Student: How can a nanobody cover a patch where aromatic and aliphatic side chains lie among acids, lysines and loop backbone that need polar partners? The target is the damage-inducible protein DinB from Bacteroidota.

Target sequence: MINLAVQRYIYSMKEALLQFARYNIWANKLMIDTLLKLTAEQLDMEITSSFNTIRKTVQHTYAAEYIWLQRLQLVENPVWAGNDTDMAIADVCADWLKVSEALAAFVEKQFDDRALEHVVQYYNMQKQLFKTPVYQVLQHTFNHATYHRGQLITMLRQAGVTKIPSTDYIKMIWKN

Starting nanobody: EVQLVESGGGLVQAGGSLRLSCVASGITLKNRFLAWYRQPPGNERDWVATIFRRVTTYADSVKGRFTVSRDNAKNTLYLQMNSLEPEDTATYYCWDLFEDIWGQGTLVTVSS

Modelled complex:
């Protein structure tokens, strides 16, 4: 009779969040490749959603990742970029990817799961104080990006884009 | 490799002025979120000033005396420090948010 040792693989919270951060980069890159091919008419077409154009939705999604990166890095007076709709889409997309990469680097630099349990203190736009654990900030940030990528996919179809890559999380897993 | 190198520190009398420089290599500073910090002797690192695109912000203790600016052609961040006080004595660091990197620092000593 042969006894086989069962190797149990245990994911830490850090490993799970790092995978989520890397998914966020992968999904954003696929969206950006599509967004860079759009005309001004497509970017600025009025579509009923949380924000009424593709351009505004991209700007908001970028700005949200950026404000959370600033808060995670303990920036004293974080700057909201969501109203800077005068940026060229290529510049927004380039900065968006850099912010997404910086979020993954932030997760990778955390020593262990205990570092992810530390509380980040920040103020909202109404100067109200909030205190949130780092791991919840990261979960929110990547979930919020996923939410708006879902909206962007629908908006792209309404703007007449026919070849939209899938950003389904499991597809990243299958390619590995 | 990405590097930030500060310079322009030195000994200055109270009321004097200095301009600090932070030269970047391996990255382009245009449109980046950049900041100046300082570490007084025996103390923690304190935020001084931030520049992001056209927006600048300052710690209350330096407002009106310090100005942060950026020269994209020289890939250099500046801190103009006027009306220096002995309390401004510190090692000054530049920082880039995207790379989360610091320079090695430049020492400013303000004598009374």
């Amino acid at each position: 009779m042969i006894n086989l040792a069962v190797q149990r693989y245990i994911y830490s919270m850090k490993e799970a969040l790092l995978q989520f951060a890397r998914y966020n980069i992968w999904a954003n890159k696929l969206m950006i490749d599509t967004l860079l091919k759009l005309t001004a008419e497509q970017l600025d077409m009025e579509i009923t959603s949380s924000f009424n154009t593709i351009r505004k939705t991209v700007q908001h999604t970028y700005a949200a990742e950026y404000i959370w990166l600033q808060r995670l890095q303990l920036v004293e007076n974080p700057v909201w970029a969501g109203n800077d709709t005068d940026m060229a889409i290529a510049d927004v997309c380039a900065d968006w990817l850099k912010v997404s990469e910086a979020l993954a680097a932030f997760v990778e630099k955390q020593f262990d799961d205990r570092a992810l349990e530390h509380v980040v203190q920040y103020y909202n736009m109404q100067k109200q104080l909030f205190k949130t654990p780092v791991y919840q900030v990261l979960q929110h940030t990547f979930n919020h990006a996923t939410y708006h990528r879902g909206q962007l996919i629908t908006m792209l179809r309404q703007a007449g884009v026919t070849k939209i890559p899938s950003t389904d999380y499991i597809k990243m897993i299958w390619k590995n | 490799e990405v590097q930030l190198v500060e310079s322009g520190g030195g000994l200055v009398q109270a009321g004097g002025s200095l301009r600090l420089s932070c030269v970047a290599s391996g990255i382009t500073l245009k449109n980046r979120f950049l900041a100046w910090y300082r570490q007084p002797p025996g103390n923690e690192r304190d935020w001084v000033a931030t520049i992001f695109r056209r927006v600048t912000t300052y710690a209350d203790s330096v407002k009106g005396r310090f100005t942060v600016s950026r020269d994209n052609a020289k890939n250099t961040l500046y801190l103009q420090m006027n009306s220096l006080e002995p309390e401004d004595t510190a090692t000054y660091y530049c920082w880039d948010l995207f790379e989360d990197i610091w320079g090695q620092g430049t020492l400013v000593t303000v004598s009374s």

Tutor: It has to bury nonpolar surface without stranding polar groups. At the start, binder F33, F52, W95, L97 and F98 cover the area around target Y66, Q70, V75 and V79, while binder D100 pairs with target K109. Numbering is sequential along each chain. Every structure here, like every rise, fall or tie, is computed rather than measured.

Student: Call the best design so far the template. What does the replacement T57→K do?

Tutor: Computed binding goes up, and this mutant becomes the template. In CDR2, threonine only grazes target N77. Lysine lies against target N77 and V79 and hydrogen-bonds to the backbone of N77 and P78. Its length probably lets it reach the loop's carbonyls.

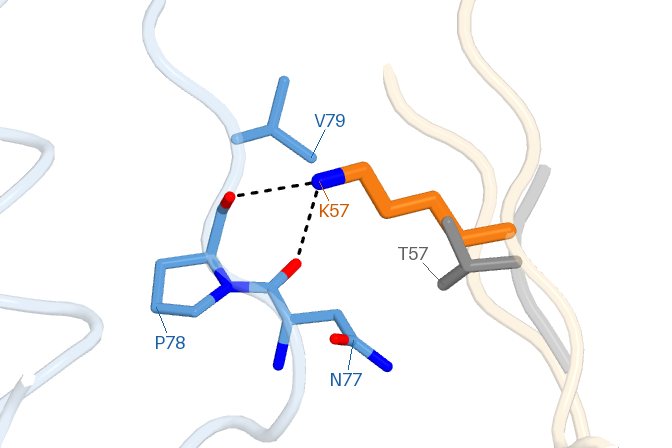
T57→K beside target N77, P78 and V79, with the old side chain gray, the new one orange and target residues blue. Each close-up shows one of several predicted models, with close polar atoms joined by dashes; the text counts only contacts that most of the models share.

Student: What about K57→Y with F98→W?

Tutor: Computed binding goes down, so the template stays. Tyrosine still meets target N77 and V79 but gives up the backbone hydrogen bonds. In CDR3, tryptophan keeps target Y66, K98 and V99, trading L69 for D95. The lost bonds are a plausible cause, though either replacement could be responsible.

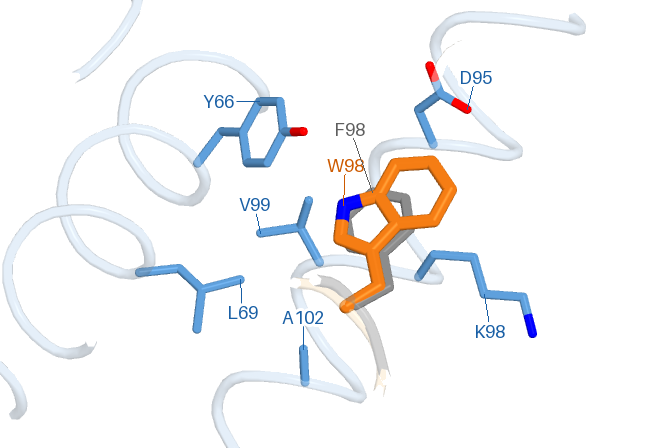
F98→W near target Y66, L69, D95, K98 and V99.

Student: And F98→P?

Tutor: It raises computed binding and is carried forward. Proline only brushes target Y66 and A102, where phenylalanine makes broad contact. Elsewhere, binder L97 gains contact with target Q70, and binder D100 hydrogen-bonds to target Q73. A compact residue that restricts the backbone may help seat its neighbours.

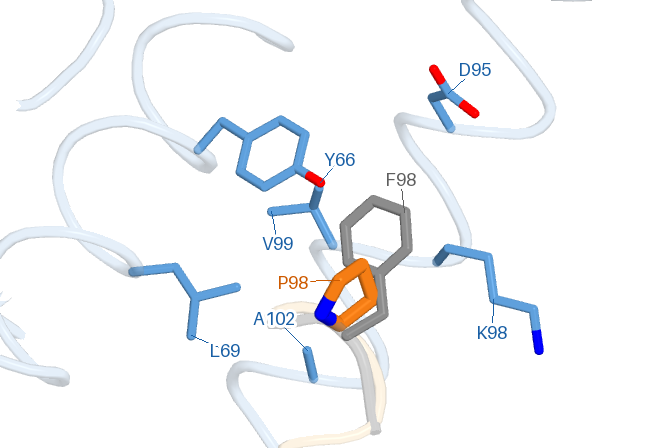
F98→P near target Y66, L69, K98 and A102.

Student: What happens with F33→I?

Tutor: Computed binding falls sharply, and the template is retained. This CDR1 phenylalanine spans target Y66, Q70, V75 and V79. Isoleucine keeps the first two and adds a backbone hydrogen bond to Y66, but misses both valines. Binder F52 also loses target Y66, and binder V55 loses target V79. The lost nonpolar contact may outweigh gains such as a salt bridge from binder K30 to target D91.

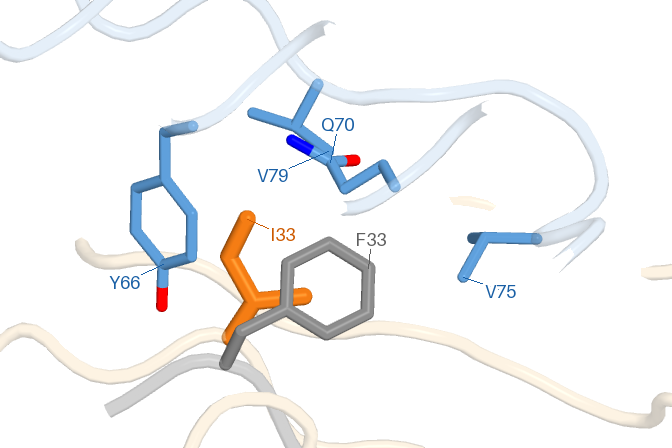
F33→I among target Y66, Q70, V75 and V79.

Student: Suppose R32→D accompanies F33→I?

Tutor: Now computed binding goes up, and both enter the template. Arginine has no stable partner, whereas aspartate forms a salt bridge with target K98, despite sitting near the like charge of target D95. Binder N31 gains a hydrogen bond to D95, and isoleucine makes the same contacts as before. Only R32→D separates this mutant from the previous one, so the charge reversal accounts for the recovery, probably by complementing K98.

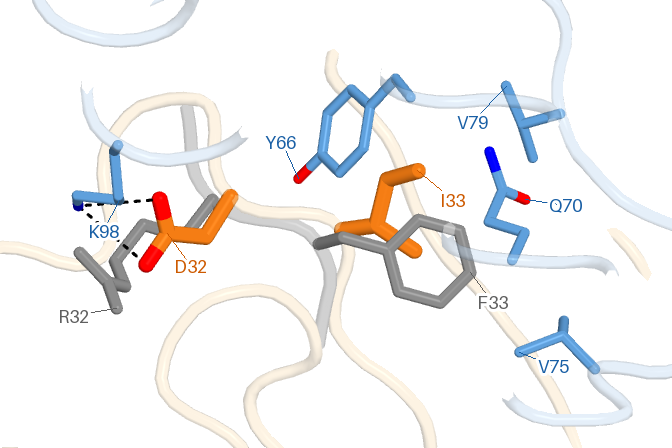
R32→D and F33→I with target Y66, Q70, V75, V79 and K98.

Student: How does D100→N fare?

Tutor: Computed binding is about level, so D100 stays. The neutral amide loses the salt bridge to target K109 and only skims that lysine and target Q73. The bridge may be worth little overall, as often happens when water competes for both charges.

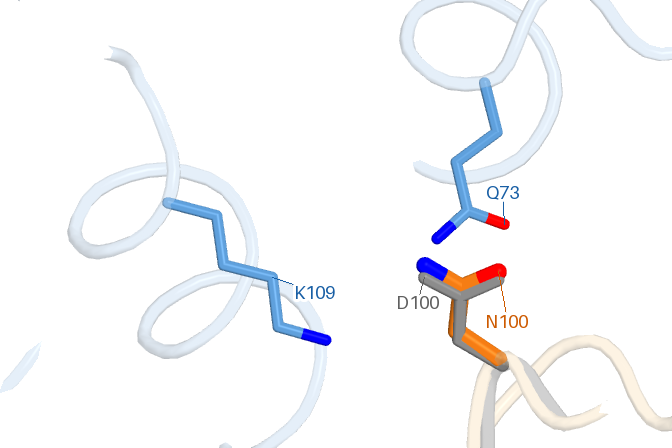
D100→N beside target Q73 and K109.

Student: And N31→S together with V55→I?

Tutor: There is no real change in computed binding, and neither is adopted. Serine loses asparagine's hydrogen bond to target D95, while binder T28 gains a backbone hydrogen bond to target K98. In CDR2, isoleucine rests on target V79 as valine does. Gains and losses may cancel.

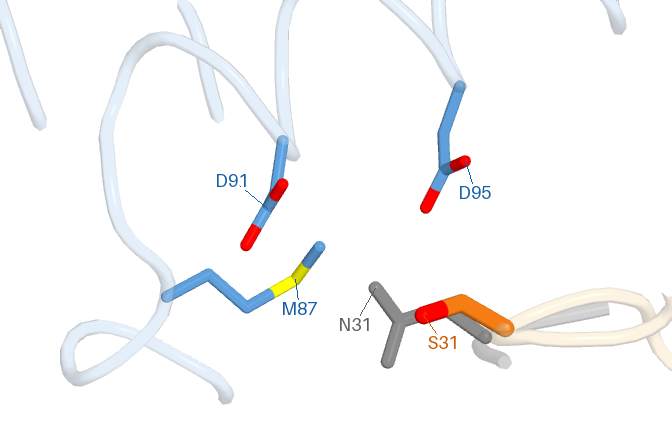
N31→S near target M87, D91 and D95.

Student: What comes of I33→V with P98→E?

Tutor: Computed binding drops steeply, leaving the template as it is. There, binder I33 contacts target Y66 and Q70, and binder P98 contacts target K98. The mutant cannot be placed reliably, so its contacts are unknown. Shortening residue 33 or releasing proline's restraint could each matter.

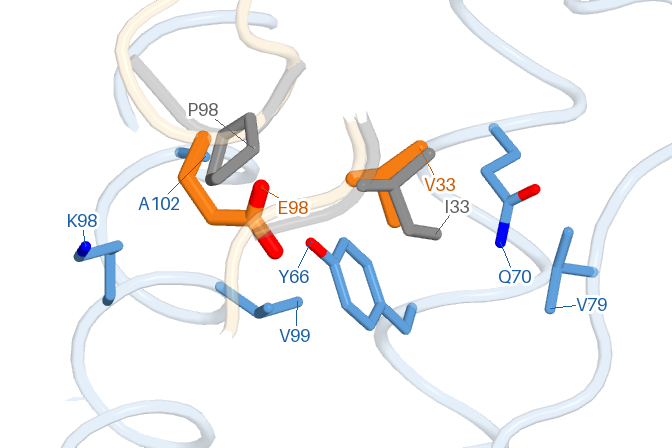
I33→V and P98→E laid onto the template's pose, near target Y66, Q70 and K98.

Student: What does N31→S do alone?

Tutor: It lowers computed binding, so the template keeps N31. The shorter side chain loses its hydrogen bond to target D95, and binder K57 loses one to target N77. Since the pairing with V55→I comes out level, serine's effect seems to depend on the residues accompanying it.

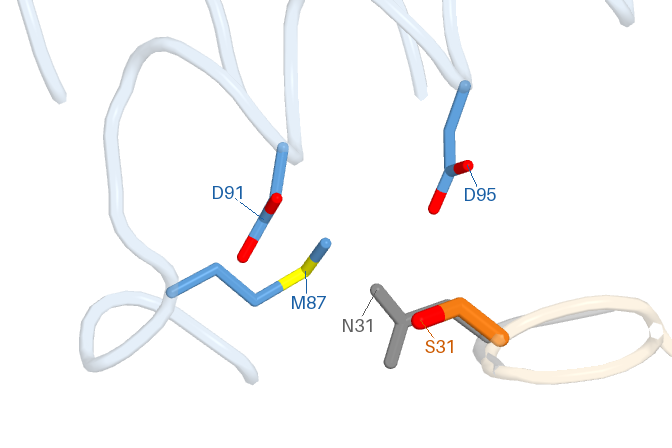
N31→S with target M87, D91 and D95.

Student: How about F52→V and R53→L?

Tutor: Computed binding goes far down, and both are discarded. In the template's CDR2, F52 covers target V79 and A81, while R53 lies against target M87 and forms salt bridges with D84 and D86. The mutant has no dependable pose. It removes both a ring and a charge, and their costs cannot be separated here.

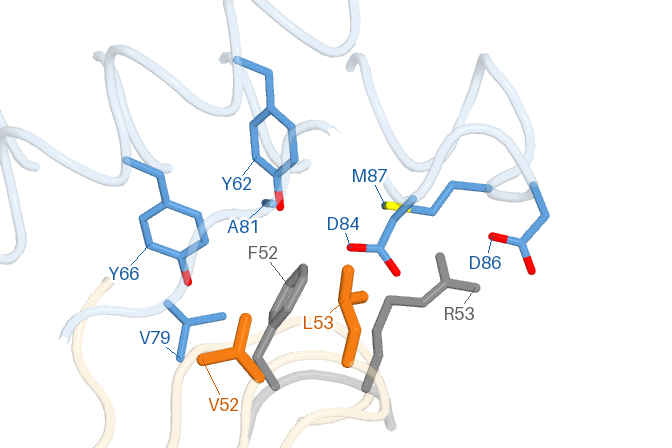
F52→V and R53→L laid onto the template's pose, near target V79, A81, D84, D86 and M87.

Student: And R53→N by itself?

Tutor: The result is a large fall in computed binding, so R53 remains. Asparagine hydrogen-bonds to target D84 but forfeits the salt bridges and the contact with target M87. This acidic loop appears to favor a long, positive side chain.

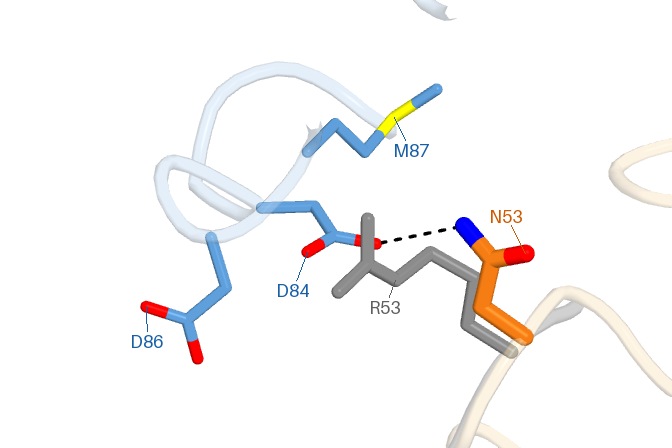
R53→N facing target D84, D86 and M87.

Student: What about N31→S combined with L97→I?

Tutor: Computed binding rises, making this the template. In CDR3, leucine touches target Y66, L69 and Q70; isoleucine instead meets target V75 and makes a backbone hydrogen bond to Q73. Binder Y37, in the framework, gains a hydrogen bond to the backbone of target E76, and serine here keeps the bond to target D95. Because N31→S alone is unfavorable, the gain points to L97→I, whose branching near the backbone may reposition the loop.

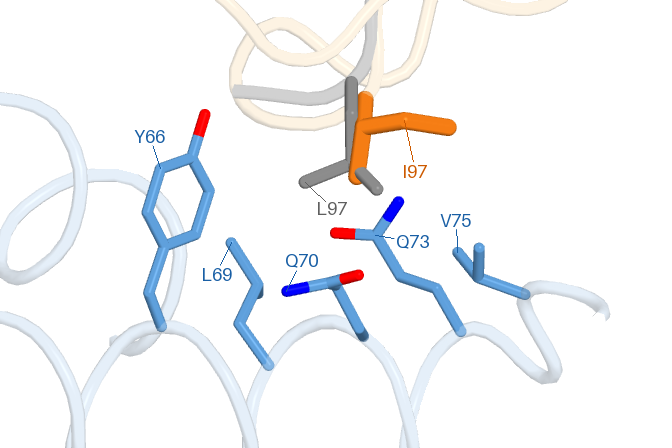
L97→I among target Y66, L69, Q70, Q73 and V75.

Student: What follows from I33→S?

Tutor: Computed binding goes down heavily, and I33 is kept. No trustworthy pose emerges for the mutant. A small polar serine probably cannot replace the nonpolar surface that isoleucine sets against target Y66 and Q70.

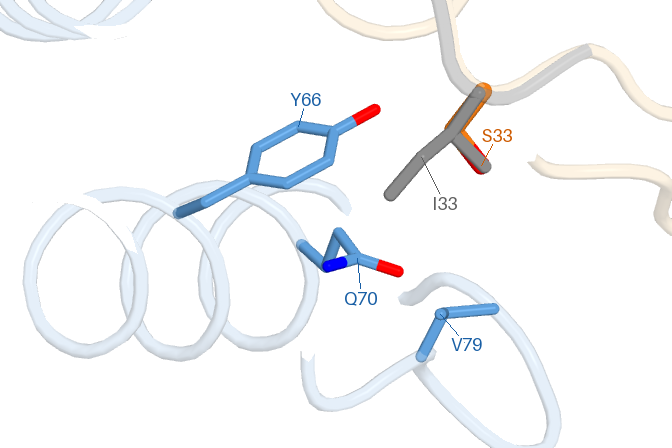
I33→S laid onto the template's pose, near target Y66, Q70 and V79.

Student: And W95→F?

Tutor: That sends computed binding far down, so the template stands. This CDR3 tryptophan rests against target Q73 and V75, while phenylalanine scarcely reaches V75. Binder Y37 and K57 also lose hydrogen bonds to target E76 and N77, respectively. The larger ring may support the fit along that whole loop.

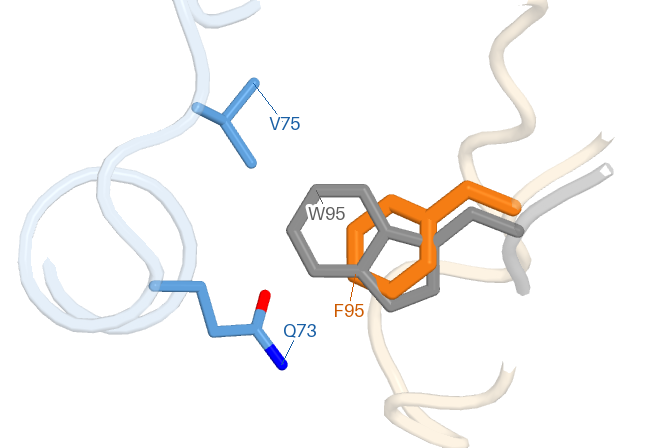
W95→F beside target Q73 and V75.

Student: What do S31→N and F52→Y give?

Tutor: Computed binding holds roughly steady, and the template is unchanged. Either residue at 31 hydrogen-bonds to target D95. Tyrosine preserves the ring's contacts with target V79 and A81 and adds a hydrogen bond to target Y62. That bond may only repay the cost of taking the hydroxyl out of water.

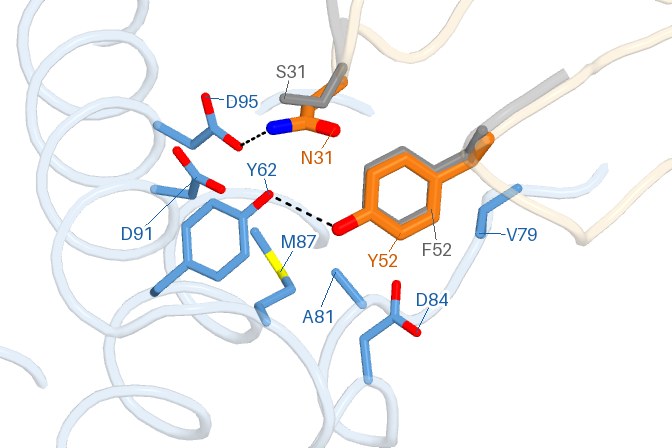
S31→N and F52→Y with target Y62, V79, A81 and D95.

Student: How do T50→F and R54→H turn out?

Tutor: Computed binding plunges, and neither CDR2 replacement is kept. In the template, T50 lightly touches target E76 and V79, and R54 forms salt bridges with target D84 and D86. The mutant's placement is uncertain. Phenylalanine might crowd the loop, and mostly neutral histidine would pair less well with the acids, but neither is tested alone.

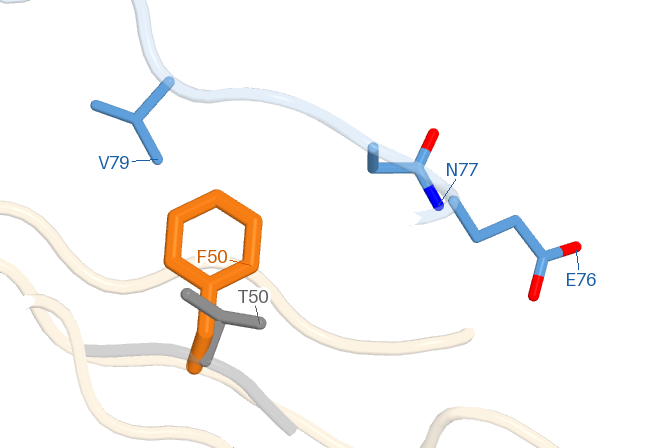
T50→F laid onto the template's pose, near target E76, N77 and V79.

Student: Which design is best overall?

Tutor: The one carrying N31→S, R32→D, F33→I, T57→K, L97→I and F98→P. Its computed binding is far above the start's, and its interface is predicted with confidence.

Final nanobody: EVQLVESGGGLVQAGGSLRLSCVASGITLKSDILAWYRQPPGNERDWVATIFRRVTKYADSVKGRFTVSRDNAKNTLYLQMNSLEPEDTATYYCWDIPEDIWGQGTLVTVSS

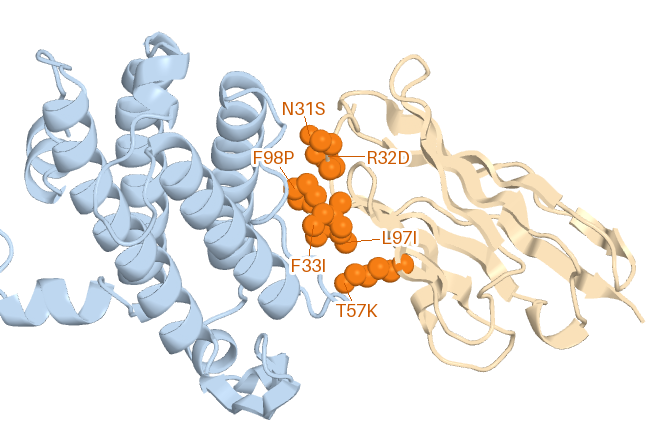
The whole final complex, with the target pale blue, the binder pale orange and side chains that differ from the start as orange spheres.

Student: So what does this target want from a binder?

Tutor: The predictions favor a nonpolar centre: binder I33 against target Y66 and Q70, W95 and I97 against target V75, and an aromatic residue at 52 over target V79 and A81. Proline suits position 98 better than phenylalanine. Around that centre they favor matched polar groups: binder D32 for target K98, arginines at 53 and 54 for target D84 and D86, K57 for the backbone of target N77 and P78, and a hydrogen-bonding residue at 31 for target D95.

They argue against shrinking binder W95, putting serine at 33, or exchanging R53 for a shorter neutral residue, while the charge at 100 seems dispensable. They also favor judging replacements in combination, since I33 comes out ahead only alongside D32, and S31 only alongside I97.